# Interface mutations in a minibinder against a DUF2267 protein

The binder covers a surface of helices and glycine-containing loops on a DUF2267 domain-containing protein from Alphaproteobacteria, where methionines and other nonpolar residues lie beside polar and acidic ones. All structures and binding effects described here are computed, not measured.

Target sequence: MEELINRIMAAAGIEEDVAKNAIGIILGFLNKEGPEDKMELIFDALPGAKELVDARAAAGSGGGFLSGLGSMMGGGMGAMAALNELTNAGLDMDGVQSVVKELVSYAKEKAGDDVVNEVVSQIPGLSQIV

Starting 90-residue minibinder: SKYEFSFLTAFFDAFIRKNGGNYAEFIRVVKAQIENLEEQAIELEEKIKEADEDDGEKKKKLEKRLAITLKNIDKLEEFLRYVEEKARQQ

Each variant is made from, and compared with, the best design so far, called the parent sequence. Residues belong to the binder unless identified as the target's.

## 1. F11V and Q33I

F11 in helix 1 rests on target P124, G125, L126 and I129, while Q33 in helix 2 hydrogen-bonds to target N84, T87 and N88. The pair is predicted to be neutral and is not kept. In a shifted pose, V11 meets target A79 and L83, and I33 meets target F65, L83 and N84. New packing may offset the lost contacts.

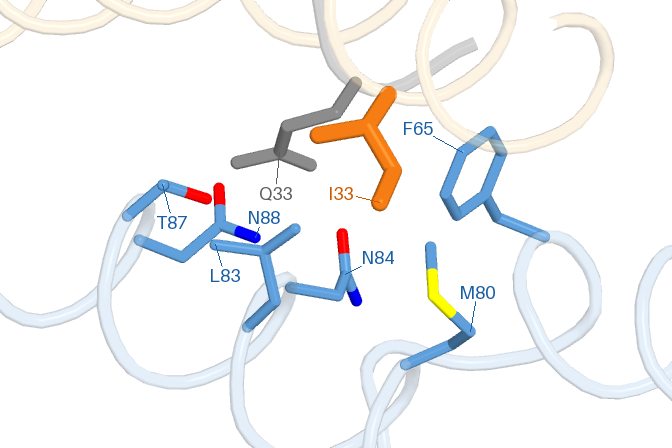
Q33I, with the old side chain gray, the new one orange, and target residues including F65, L83 and N84 blue. Here and below, any dashes link polar atoms that lie close in one sampled model; only those that persist from model to model count as bonds in the text.

## 2. E25D and I68Q

E25 in helix 2 lies against target M77, and I68 in helix 3 against target D92. This variant is inferior by the score. Both replacements only graze the target, suggesting that the shorter acid and the polar amide give up useful packing.

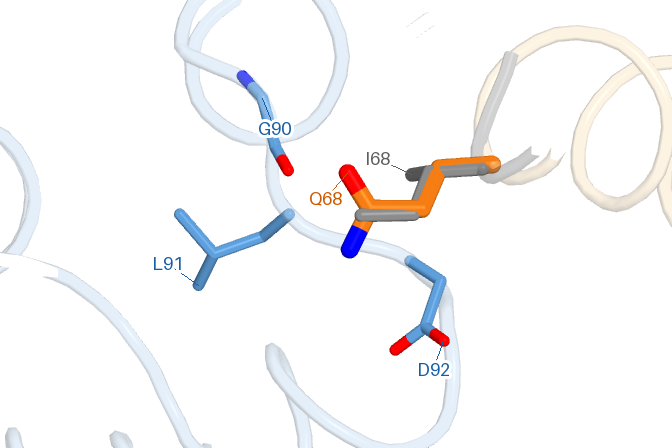
I68Q beside target G90, L91 and D92.

## 3. V29I and L37F

Within helix 2, V29 contacts target M77 and L37 brushes target T87 and N88. Enlarging both is predicted to be deleterious. I29 adds target M80 and F37 rests on target T87, but the pose moves and F7 loses target L83, M93 and Q97. The added bulk may displace helix 1.

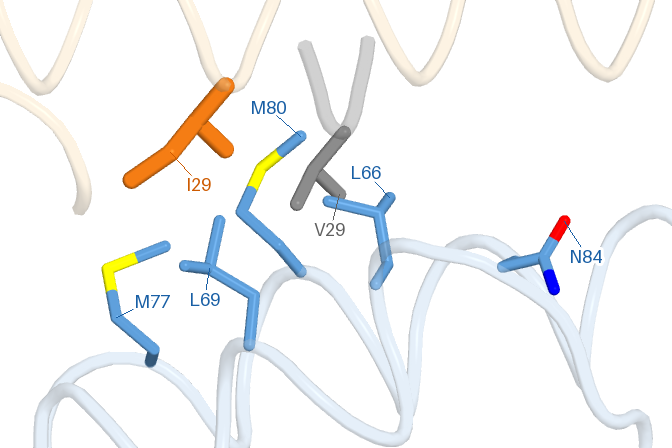
V29I near target L69, M77 and M80.

## 4. A10M and N36Q

A10 in helix 1 scarcely reaches target G125 and Q128; N36 in helix 2 hydrogen-bonds to target N88. By the score, the variant is inferior. M10 reaches target F29, I123 and L126, and Q36 meets target F65. The binder shifts and F7 again loses target L83, M93 and Q97, which plausibly outweighs these gains.

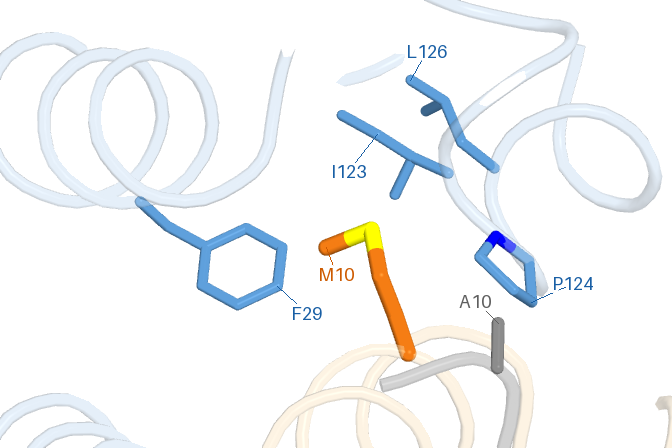
A10M near target F29, I123 and L126, with the old binder overlaid on the new pose.

## 5. F7A and R65V

F7 in helix 1 sits among target L83, M93, V96, Q97 and I129. R65 in helix 3 contacts target G90 and hydrogen-bonds to the target N88 backbone. The mutations are predicted to be deleterious. No reliable pose emerges, so the loss of aromatic packing and of a hydrogen-bond donor is only a possible explanation.

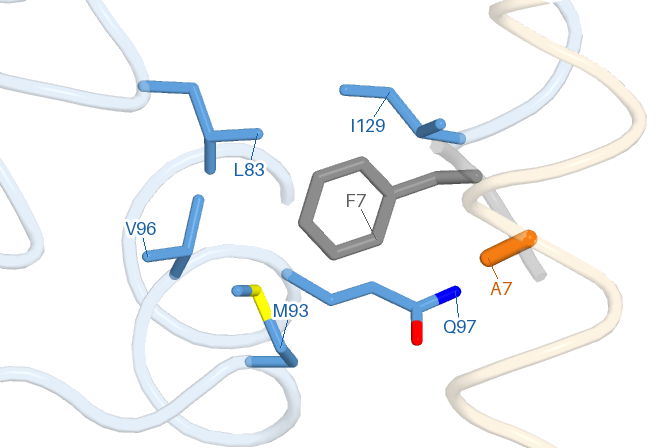
F7A with target M93, V96 and I129.

## 6. F7H and F79R

This variant replaces F7 in its largely nonpolar site, along with F79 in helix 3, which grazes target M80. It is inferior by the score. H7 trades packing for hydrogen bonds to target Q97 and the target Q128 backbone, while R79 has no lasting target contact. These bonds may substitute poorly for phenyl packing, or R79 may disturb the binder's fold.

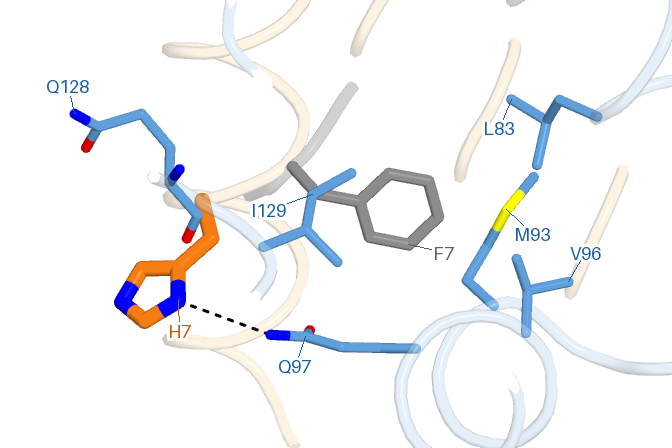
F7H with target M93, Q97 and Q128.

## 7. L37S and N72Q

L37 lightly contacts target T87 and N88. N72 in helix 3 fits against target T87 and M93 and hydrogen-bonds to the target L91 backbone. The combination is predicted to be strongly deleterious, and the binder cannot be placed reliably. The longer amide may spoil a close fit, although serine's share cannot be separated.

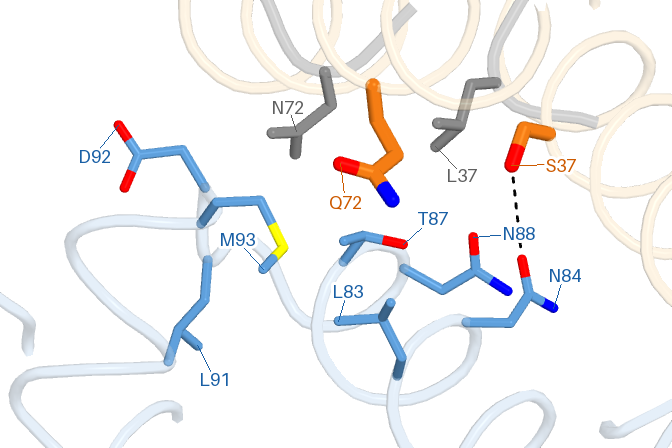
N72Q and L37S near target T87, L91 and M93.

## 8. F26L and K71L

F26 in helix 2 covers target M77 and M80, and K71 in helix 3 forms salt bridges with target D92 and D94. The predicted effect is neutral, and the parent sequence stays. L26 retains target M80, while L71 loses the salt bridges. New packing of F12 on target M80 and K18 on target P124 may compensate.

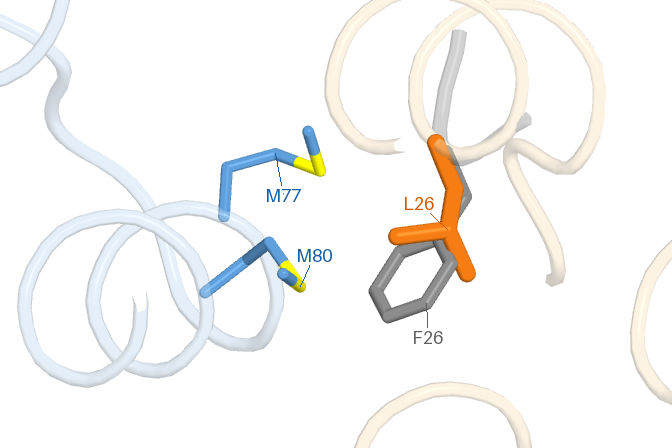
F26L beside target M77 and M80.

## 9. F11K and I68H

F11 lies across the target's P124–L126 stretch and I129, while I68 contacts target D92. This variant is far inferior by the score and yields no dependable pose. Placing a lysine charge against a nonpolar patch is a likely cost, though H68 may contribute.

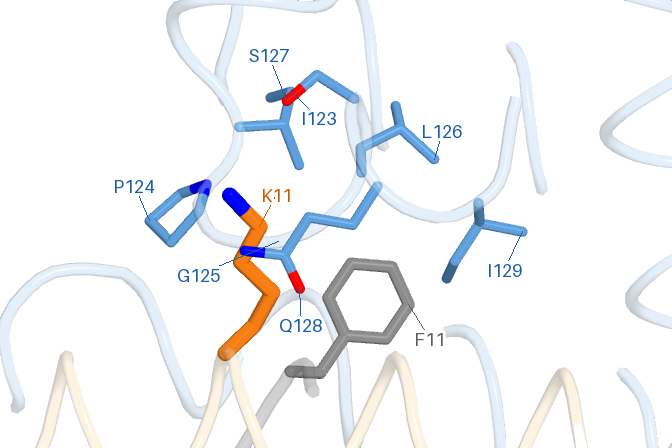
F11K near target P124, L126 and I129, with the variant overlaid on the earlier pose.

## 10. Q33I and R65H

Q33 hydrogen-bonds to target N84, T87 and N88, and R65 engages target G90 and the target N88 backbone. The pair is predicted to be strongly beneficial, and the variant becomes the parent sequence.

I33 lies against target M80 and N84, and H65 preserves the arginine's contacts. N36 gains a hydrogen bond to target N84, Q40 gains one to the target N88 backbone, and L37 settles on target T87. Isoleucine probably suits the methionine while its neighbors satisfy the polar groups. However, Q33I is neutral alongside F11V, and neither mutation here is tested alone.

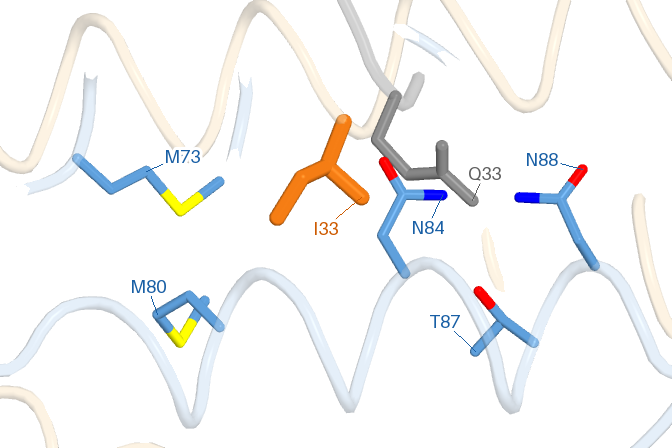
Q33I with target M80, N84, T87 and N88.

## 11. F11V and K61R

F11 now touches target A79 as well as the patch around target P124; K61 in helix 3 has no persistent target contact. The variant is inferior by the score. R61 forms a salt bridge with target D17, but V11 reaches only target A79 and M80, and F7 loses target M93 and Q97. Reduced helix 1 packing may be responsible.

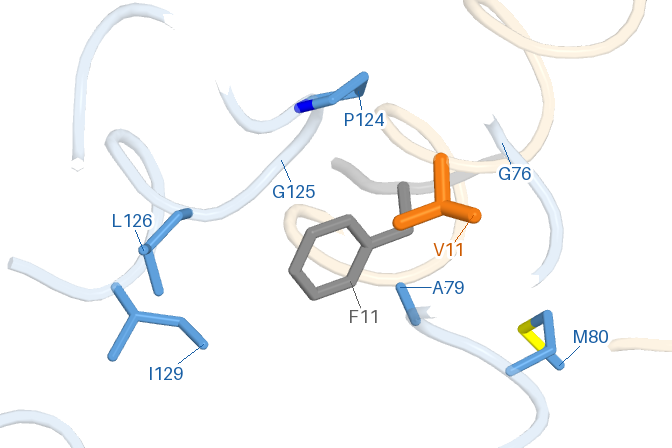
F11V near target A79, M80 and P124.

## 12. E25K and R28Y

In helix 2, E25 skims target M72, M73 and M77, while R28 makes no consistent target contact. These mutations are predicted to be neutral and are not retained. Both new residues contact target M72, and K25 hydrogen-bonds to its backbone. Contacts with this probably flexible loop may add little.

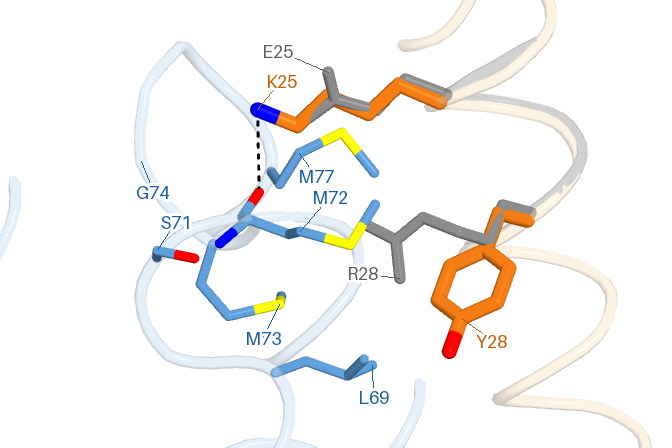
E25K and R28Y near target M72, M73 and M77.

## 13. Y3R and A10P

In helix 1, Y3 has no stable target contact and A10 rests on target Q128. The variant is superior by the score, and both mutations join the parent sequence. R3 also lacks a steady partner, whereas P10 contacts target G125 and Q128. Target L83 passes from F7 to L8. Proline often strains helices, but its compact ring may fit this surface; an effect of R3 remains possible.

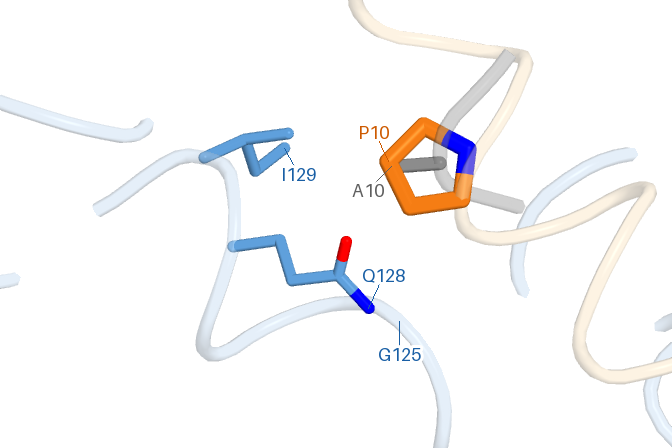
A10P beside target G125, Q128 and I129.

## 14. F11V and Q40L

F11 covers target A79 and the patch around target P124. Q40 in helix 2 hydrogen-bonds to the side chain and backbone of target N88. Replacing both is predicted to be deleterious. V11 contacts target A79 and M80; L40 still touches target N88 but cannot form those hydrogen bonds, a likely cost.

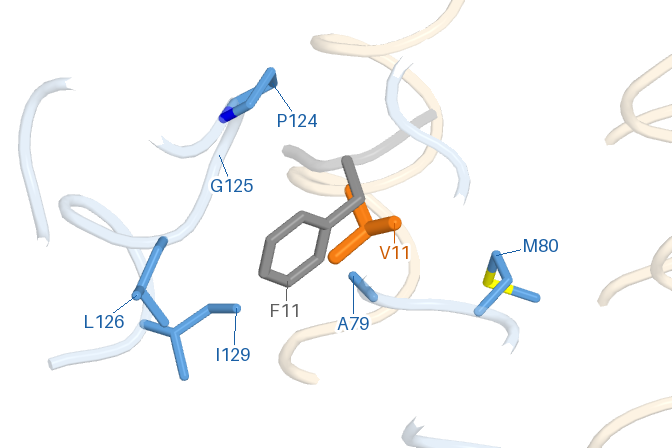
F11V with target A79, M80 and L126.

## 15. S6A and F11V

S6 in helix 1 has no regular target partner, and F11 occupies the same nonpolar patch. By the score, the variant is level with the parent sequence, which is retained. A6 gains no steady contact, and V11 again meets target A79 and M80. Valine thus seems tolerated, suggesting that its partner mutations contribute to the losses in variants 11 and 14.

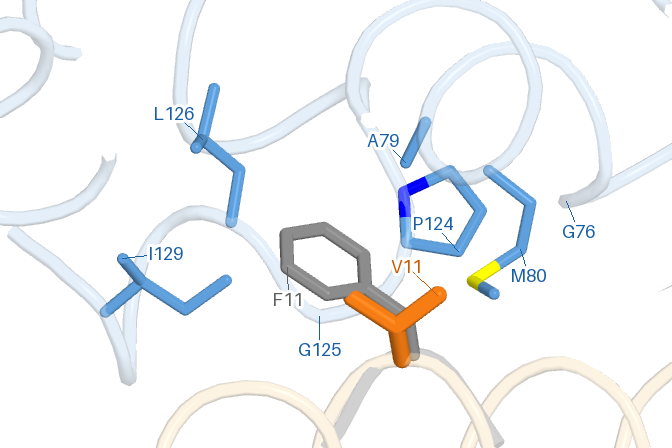
F11V among target A79, M80, P124 and I129.

## 16. L8Q and K71L

L8 in helix 1 contacts target L83, and K71 forms a salt bridge with target D92. The predicted effect is deleterious. Q8 only brushes the target, the salt bridge disappears, and F7 loses target M93 and Q97. Since K71L is tolerated in variant 8, the polar glutamine is the likelier cause.

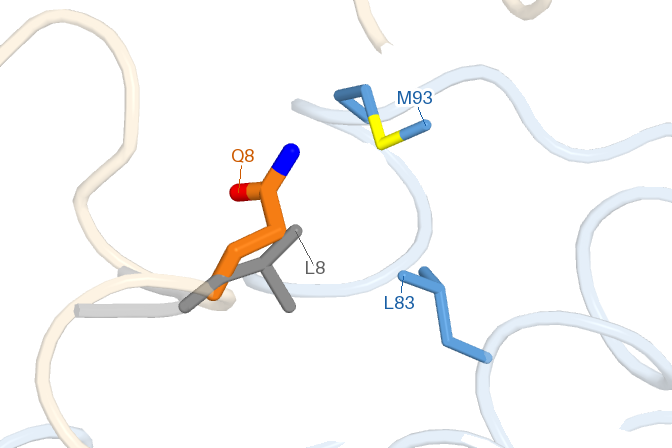
L8Q beside target L83 and M93.

## 17. F7Y and L37T

F7 nestles among target M93, V96, Q97 and I129, and L37 rests on target T87. This variant is far inferior by the score. Y7 keeps its packing and adds a hydrogen bond to the target M93 backbone, while T37 loses target T87 and Q40 loses a hydrogen bond to target N88. A loosened helix 2 or a buried hydroxyl may contribute, but the contacts do not fully explain so large a decline.

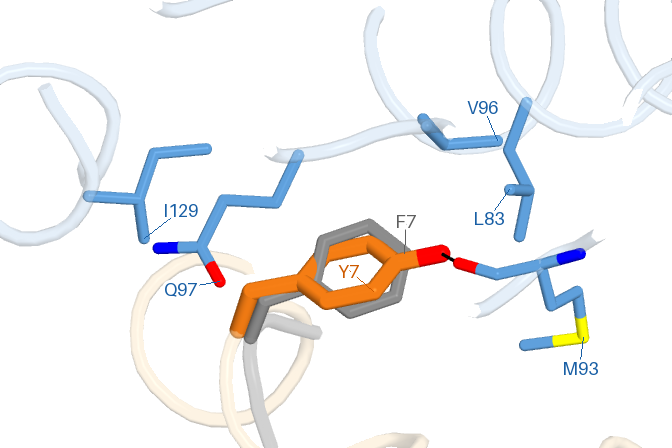
F7Y with target M93, V96, Q97 and I129.

## Final design and target preferences

The best design carries Y3R, A10P, Q33I and R65H. It is far superior to the start by the score, and its interface is predicted with confidence.

Final sequence: SKREFSFLTPFFDAFIRKNGGNYAEFIRVVKAIIENLEEQAIELEEKIKEADEDDGEKKKKLEKHLAITLKNIDKLEEFLRYVEEKARQQ

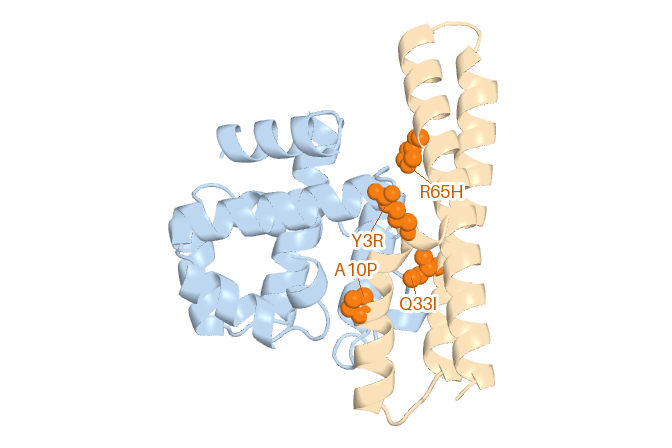
The final complex, with the target pale blue, the binder pale orange and side chains that differ from the start as orange spheres.

Because the mutations come in pairs, preferences at single positions are inferences. On helix 1, the predictions favor nonpolar residues: F7 against target M93, V96 and I129, L8 against target L83, and compact P10 beside F11 near target G125. Valine appears tolerable at position 11.

On helix 2, they favor I33 against target M80 and L37 against target T87, with the amides N36 and Q40 hydrogen-bonding around target N84 and N88. On helix 3, H65 and N72 supply hydrogen bonds to the target backbone and I68 supplies packing, while the K71 salt bridge seems less important.

The predictions disfavor variants with small or polar residues at position 7, glutamine at 8, charge at 11, small polar residues at 37, leucine at 40 or a longer amide at 72. They also argue against added bulk that gains contacts while drawing F7 out of its site.